The target is an HD domain-containing protein from Bacillota, possibly a single domain of it.

Target sequence: MNRIKKILHHKIYLDCLQKLKEFEKDREFCKHTLEHFIDVARIMYIMALENDDNIDKELIYAAGLLHDVGRVKEYENGTPHNIAGLDIIRKIMNDAGFYENEINQVLNAVENHRDENGGRDLLSKYLYEADKKSRNCFCCMAYDKCKWSEEEKNRSITK

Starting minibinder sequence: SDDDVVDDEDDEGLSPEERRARIRRLIRMARRQIKLIFKRLDADDPNRAEAEEYKRQFRAAKAARDLAALRATREKLRKLFIRVPPD

The predicted pose of the binder on its target:
């Protein structure tokens, strides 16, 4: 997991994490924290193992860790987060030593991760599903204010 | 990106062309933020009245070409967006 270590120590990534924490200090709804990103990455990896898929572990973790860095620009200037982070993701992954094809797979997954039908590859599907499954609705203080239907809310842990 | 955020941007001493460019940028940012906010708000959301008020303030500031009012309204929109429900 050398490339994941390089992501976690990357100056731009650490700056994004700090800015998200500051922006969301008083947020009632699901916060975008490092713990959330690690949870998404781990759920993605569990799904890959359960389905006997041969996706590189570091590629899965890169997708999970990086998928919401665009929220900084979304908060700052209104650019949708699925697009706003793509340049930052490319730079971080390049500096961490990912190949161009791996970078493009993560960029595609992130750009489409809010759309159930947007990404047809496994990485995109896993990111979409893991992001939804990672929400701890069963302990959320904003449960009743959330727009998710009762069927969509996670009332337990499934991965 | 031409949409970069400048936290300590100084409005003093702008040429007329620089002022127009900054106004256009703030209008774009506010429009995007309004779109994101209203996509997340149901008609009965308690935040809806506040969102409608900021939309009115944006329209007035845009019509007046009021740089200070555009900046203030954009900041209000940004803070409201943090508080609205996720989609």
């Amino acid at each position: 997991m050398n490339r994941i270590k390089k992501i976690l120590h990357h100056k731009i990534y650490l700056d994004c994490l700090q800015k998200l924490k500051e922006f969301e200090k008083d947020r009632e709804f699901c916060k975008h924290t490092l713990e959330h990103f690690i949870d998404v990455a781990r759920i993605m990896y569990i799904m890959a193992l359960e389905n006997d898929d041969n996706i590189d572990k570091e590629l899965i973790y890169a997708a999970g860790l990086l998928h919401d860095v665009g929220r900084v620009k979304e908060y700052e200037n209104g650019t949708p987060h699925n697009i706003a982070g793509l340049d930052i993701i490319r730079k971080i992954m390049n500096d961490a030593g990912f190949y161009e094809n791996e970078i493009n797979q993560v960029l595609n997954a992130v750009e489409n991760h809010r759309d159930e039908n947007g990404g047809r590859d496994l990485l995109s599907k896993y990111l979409y599903e893991a992001d939804k499954k990672s929400r701890n609705c069963f302990c959320c203080m904003a449960y009743d204010k959330c727009k998710w239907s009762e069927e969509e809310k996670n009332r337990s842990i499934t991965k | 990106s031409d949409d970069d955020v400048v936290d300590d941007e100084d409005d003093e001493g702008l040429s007329p062309e620089e002022r127009r460019a900054r106004i256009r940028r703030l209008i774009r940012m506010a429009r995007r933020q309004i779109k994101l906010i209203f996509k997340r708000l149901d008609a009965d959301d308690p935040n809806r009245a506040e969102a409608e008020e900021y939309k009115r303030q944006f329209r007035a500031a845009k019509a007046a070409r009021d740089l200070a009012a555009l900046r203030a309204t954009r900041e209000k929109l940004r803070k409201l967006f943090i508080r609205v429900p996720p989609d």

All structures and outcomes described here are computational predictions, not measurements.

The first variant, R78->G in helix 3 of the binder, is predicted to bind worse than the starting design, which remains the baseline. The arginine lies against target F23 and Y75, and with glycine in its place the binder cannot be positioned with confidence. The likely cost is the loss of a long side chain covering these aromatic rings, although glycine may also loosen the helix.

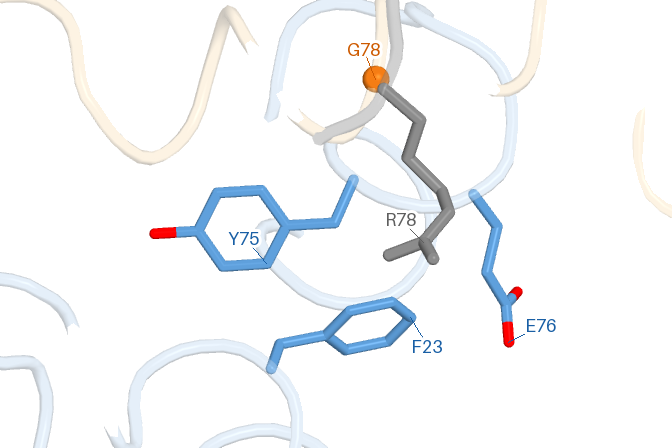
Binder edit R78->G near target F23, Y75 and E76, with the old side chain in gray, the new one in orange and target residues in blue. These views use one predicted model apiece and draw its polar contacts as dashes; the text follows the consensus of the predictions, so the two can differ.

R32->P, in helix 1, scores far below the baseline and is set aside. Binder R32 rests on target G78, whereas the proline variant has no reliably predicted binding mode. Proline lacks the amide hydrogen that a helical backbone uses for hydrogen bonding, so it probably distorts helix 1 as well as removing the arginine's contact.

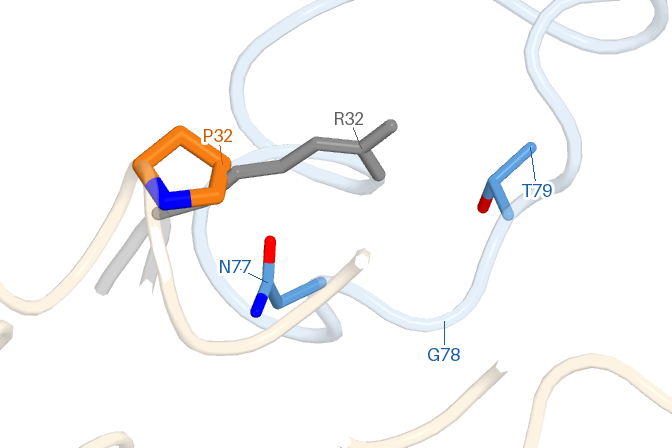
Binder edit R32->P, shown with target N77, G78 and T79.

With M29->H, also in helix 1, the modelled interface improves greatly. Histidine sits against target N77 just as methionine does, while binder R74 and R78 gain hydrogen bonds to the backbone of target Y75. A polar ring may suit the asparagine amide better than a hydrophobic chain does, and may let helix 3 settle differently, though the local contacts alone do not explain so large a gain. This variant becomes the baseline.

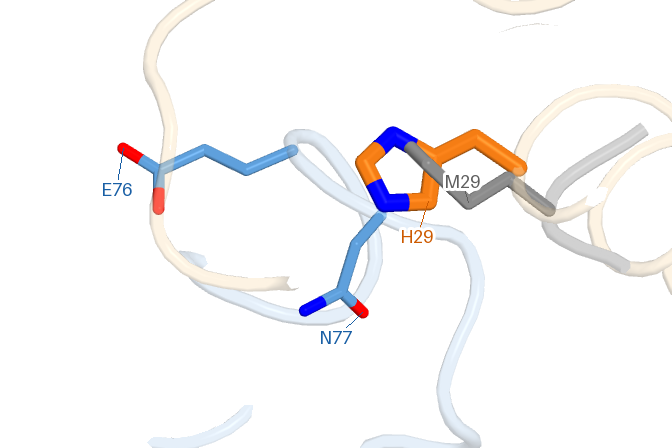
Binder edit M29->H beside target E76 and N77.

One helical turn further along, Q33->M is predicted to bind more tightly. The glutamine only grazes target E74, Y75 and G78, but methionine packs against target N77 and G78. Binder R78 also gains a hydrogen bond to the backbone of target E76, while binder R74 loses its bonds to the backbone of target Y75 and E76. The flexible, nonpolar methionine plausibly fits the surface left open by a glycine. The edit is carried forward alongside H29.

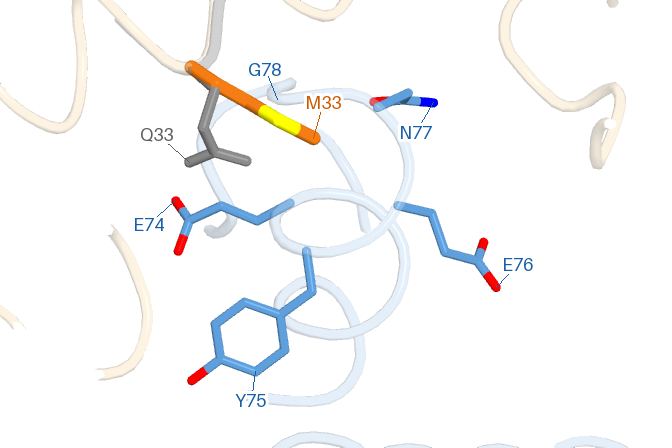
Binder edit Q33->M and the target stretch from E74 to G78.

D87->Q, at the binder's C-terminus, scores about level with the baseline and is not kept. Both residues form a hydrogen bond to target W148 through their own backbone, an interaction that should depend little on the side chain or its charge.

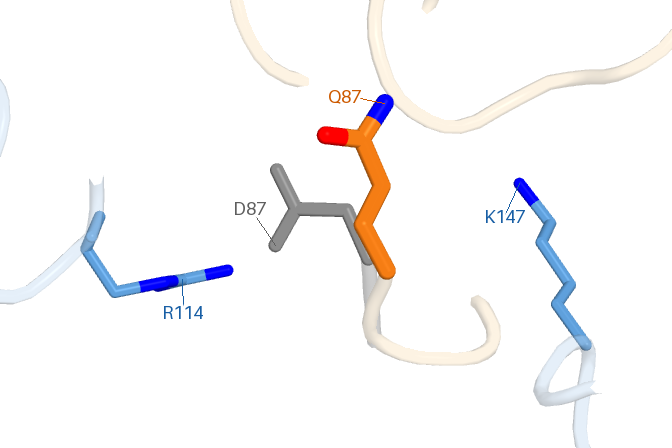
Binder edit D87->Q, shown with target R114 and K147.

The predicted effect of K39->R in helix 1 is neutral, and the lysine stays. Either side chain makes only glancing contact with target K147, so exchanging one long cation for another appears to offer the target nothing new.

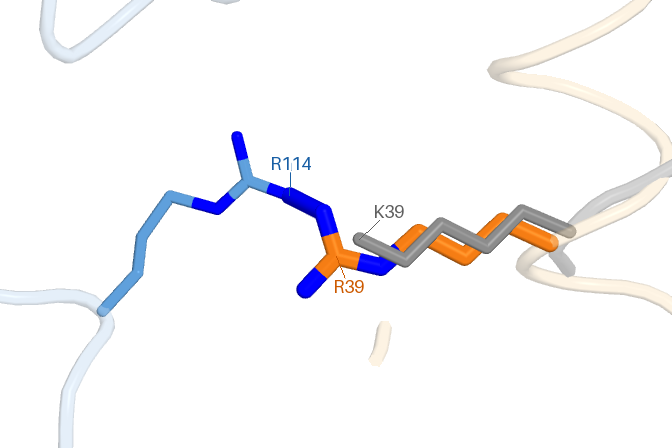
Binder edit K39->R, shown with target R114.

H29->M, which restores the starting residue with M33 now present, is predicted to bind more weakly. Methionine still touches target N77, but binder M33 no longer does, and the hydrogen bond to the backbone of target E76 passes from binder R78 to binder R74. Histidine is thus favored over methionine with either residue at position 33, and it remains in the baseline.

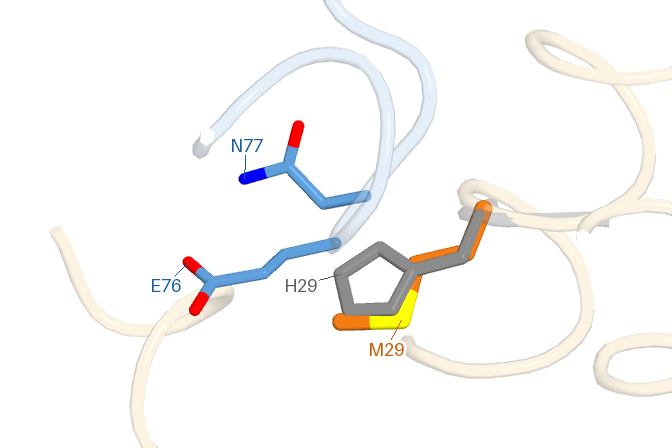
Binder edit H29->M beside target E76 and N77.

R40->L, toward the end of helix 1, scores above the baseline. The arginine holds its positive charge close to target R27 and R71. Leucine removes that charge while preserving the hydrogen bond from its own backbone to target K147, and binder R32 gains a bond to the backbone of target N77. Relief of electrostatic repulsion is the most plausible explanation. L40 joins H29 and M33 in the baseline.

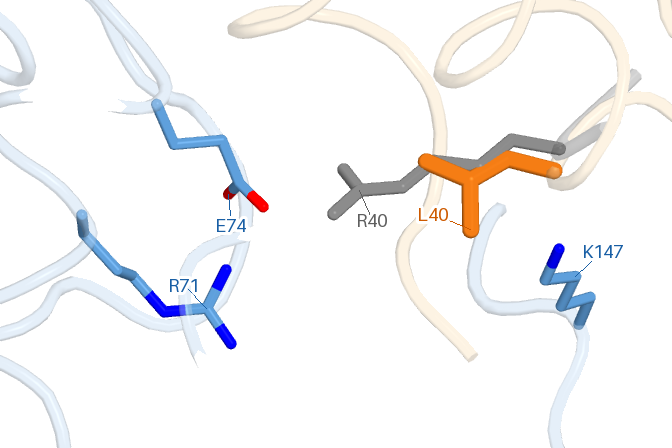
Binder edit R40->L among target R71, E74 and K147.

With P86->F in the C-terminal loop, the modelled interface deteriorates sharply, so the proline is retained. Proline lies on target F29, whereas phenylalanine lies against target R27, R71 and Y75, with its backbone bonded to that same R27. The neighboring residues shift too: the backbones of binder V84 and D87 gain hydrogen bonds to target R27 and R71, respectively. Binder D87 also exchanges a salt bridge with target K147 for one with target R135, to which it loses a backbone bond. The rigid proline probably holds the tail in a favorable path over target F29, and the new contacts do not seem to compensate for leaving it.

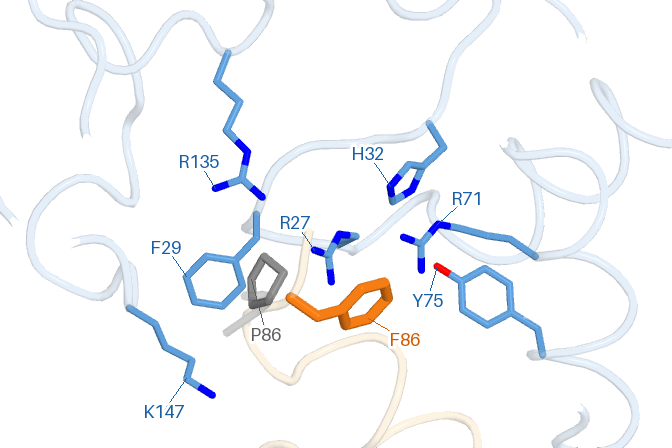
Binder edit P86->F, shown with target R27, F29, H32, R71, Y75, R135 and K147.

I37->L in helix 1 leaves predicted binding essentially unchanged and is not adopted. Neither residue makes persistent contact with the target, and their similar size and hydrophobicity presumably suit the binder's fold equally well.

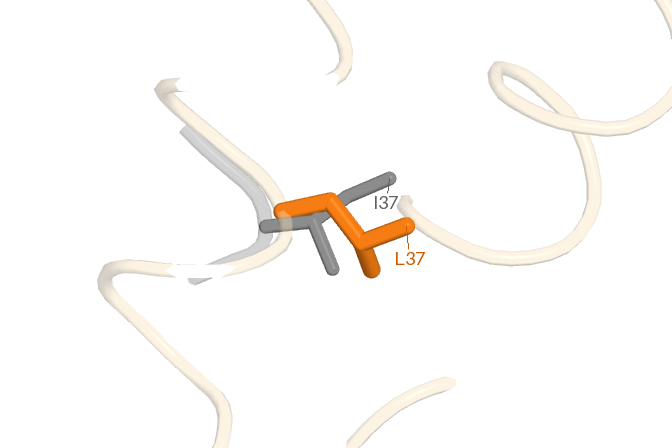
Binder edit I37->L, with no target residue near enough to be drawn.

R74->N in helix 3 scores about the same as the baseline, which keeps its arginine. By this stage binder R74 only brushes target E76, and the shorter asparagine has no lasting contact. Binder M33 also loses its packing against target N77, and binder R78 its hydrogen bonds to the backbone of target Y75 and E76. That these disappear without a clear penalty suggests that they contribute little.

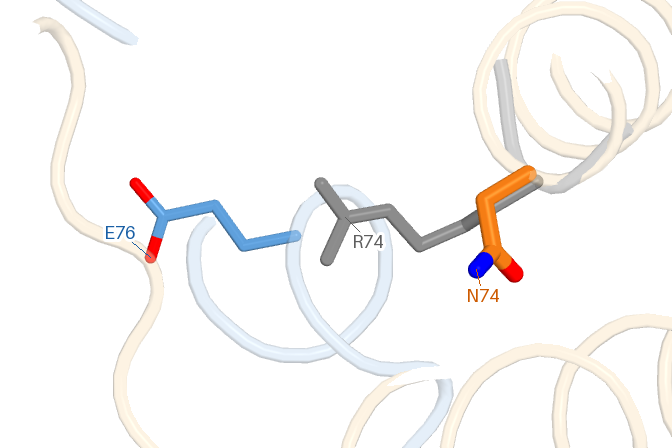
Binder edit R74->N near target E76.

H29->R is predicted to bind about as well as the baseline, and histidine is kept. Arginine preserves the packing against target N77 and adds a hydrogen bond to it. Elsewhere, binder D3 gains a hydrogen bond to target T79, binder M33 moves from target N77 to Y75, and binder R74 replaces R78 in bonding to the backbone of target E76. Since arginine matches histidine and methionine falls short of it, position 29 seems to prefer a polar side chain, with some freedom in shape.

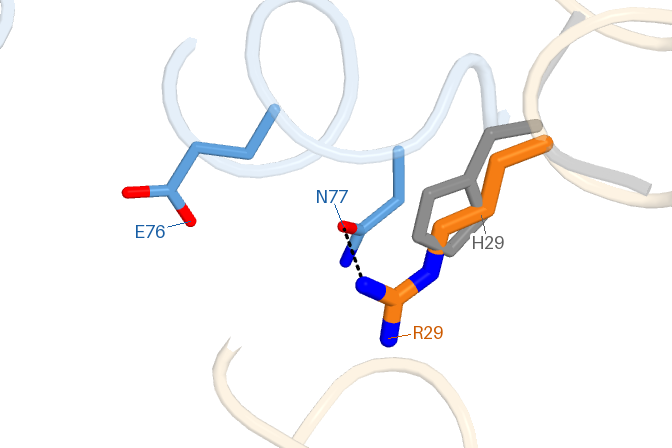
Binder edit H29->R beside target E76 and N77.

V6->L, in the N-terminal loop, has no appreciable predicted effect and is not carried forward. Valine rests against target E76, while leucine finds no stable contact. The backbone hydrogen bond from binder D3 to target N77 and the salt bridge from binder D4 to target K73 are lost as well, which suggests that this acidic loop adds little to the interface.

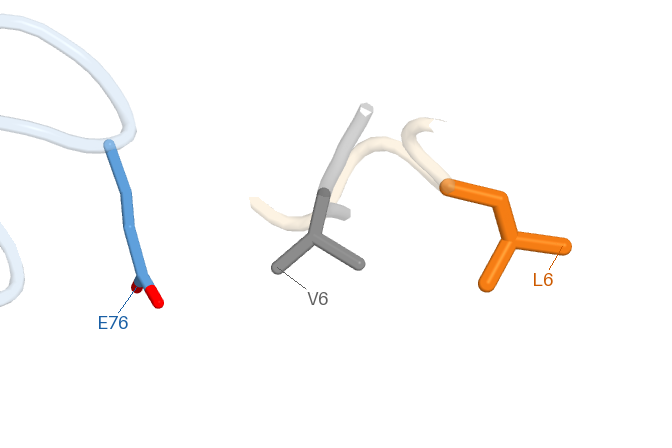
Binder edit V6->L near target E76.

For R32->H in helix 1, the predicted effect is negative, and the baseline stands. Histidine keeps both the hydrogen bond to the backbone of target N77 and the packing against target G78, so the contacts do not explain the result. Arginine's reach, charge or stronger tendency to form a helix could be responsible.

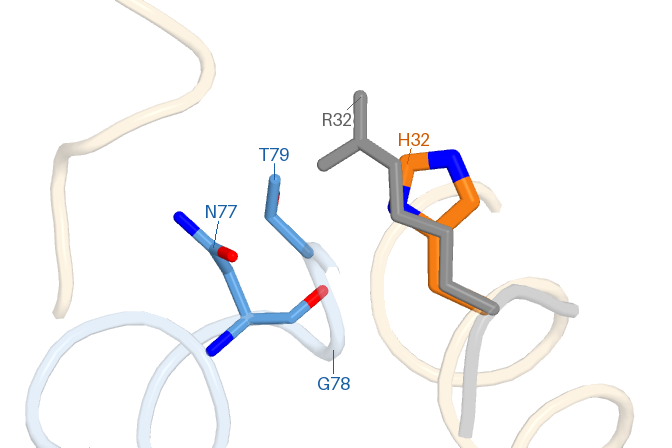
Binder edit R32->H, shown with target N77, G78 and T79.

D42->P, in the loop after helix 1, scores below the baseline and is dropped. The aspartate has only marginal contact with target K147, and proline makes no consistent contact, although binder P86 gains packing against target R135 and C146. These changes offer no clear cause. Proline may constrain the loop unfavorably, or a negative charge near the target's lysine may be useful even at a distance.

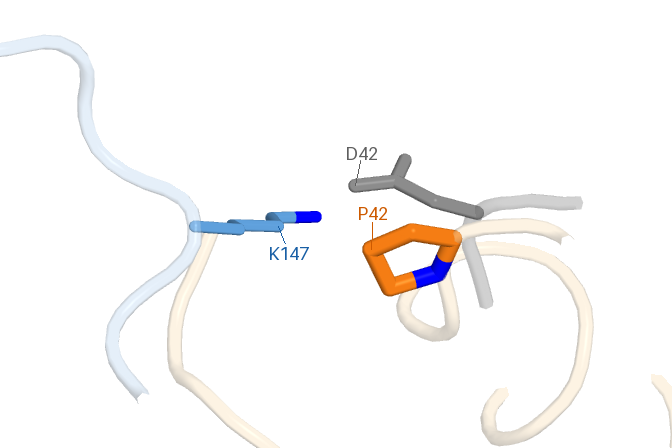
Binder edit D42->P near target K147.

R83->P, at the end of helix 3, is predicted to bind far worse and is not kept. The arginine scarcely reaches target F29, yet the proline variant cannot be placed on the target with any certainty. The cause is therefore more likely to lie in the backbone: proline may deform the turn that carries binder F81 and I82 and leads into the tail.

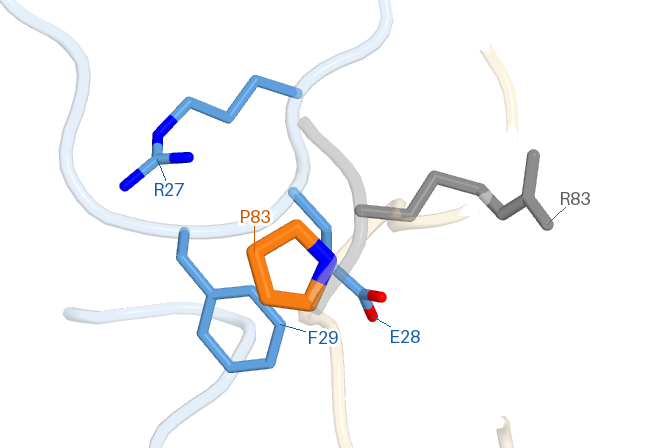
Binder edit R83->P, with the variant laid onto the baseline's pose near target R27, E28 and F29.

The best design overall is M29->H/Q33->M/R40->L, which has a confidently modelled interface and is predicted to bind far better than the starting design.

Final sequence: SDDDVVDDEDDEGLSPEERRARIRRLIRHARRMIKLIFKLLDADDPNRAEAEEYKRQFRAAKAARDLAALRATREKLRKLFIRVPPD

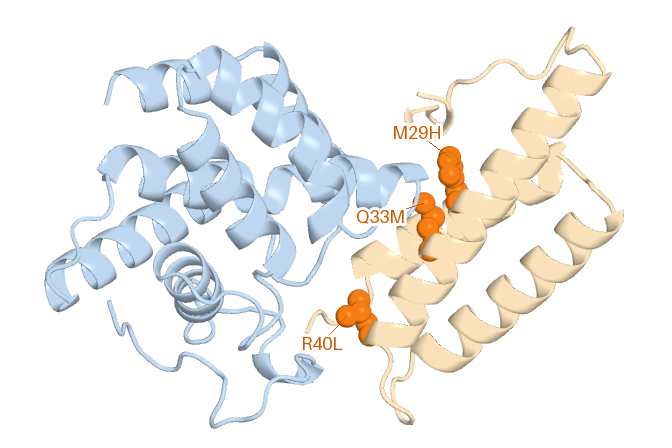
The whole final complex, with the target in pale blue, the binder in pale orange and the side chains that differ from the start as orange spheres.

Taken together, the predictions favor a binder whose helix 1 fits closely against the target loop at N77 and G78. On the binder, this calls for a polar histidine or arginine at position 29, arginine at 32 and methionine rather than glutamine at 33. Near target R27 and R71, an uncharged leucine is favored over arginine at binder position 40. The predictions also favor keeping the long side chain of binder R78 across target F23 and Y75, and binder P86 on target F29. Binder L36, F81, I82 and P85 supply further nonpolar packing in the model, although no variant tests them.

Binder positions 6, 37, 39, 74 and 87 tolerate the substitutions tried, without predicted gain. The predictions disfavor methionine at binder position 29, histidine at 32, glycine at 78, a bulky aromatic ring at 86, and a new proline at 32, 42 or 83, even where the residue it replaces hardly meets the target.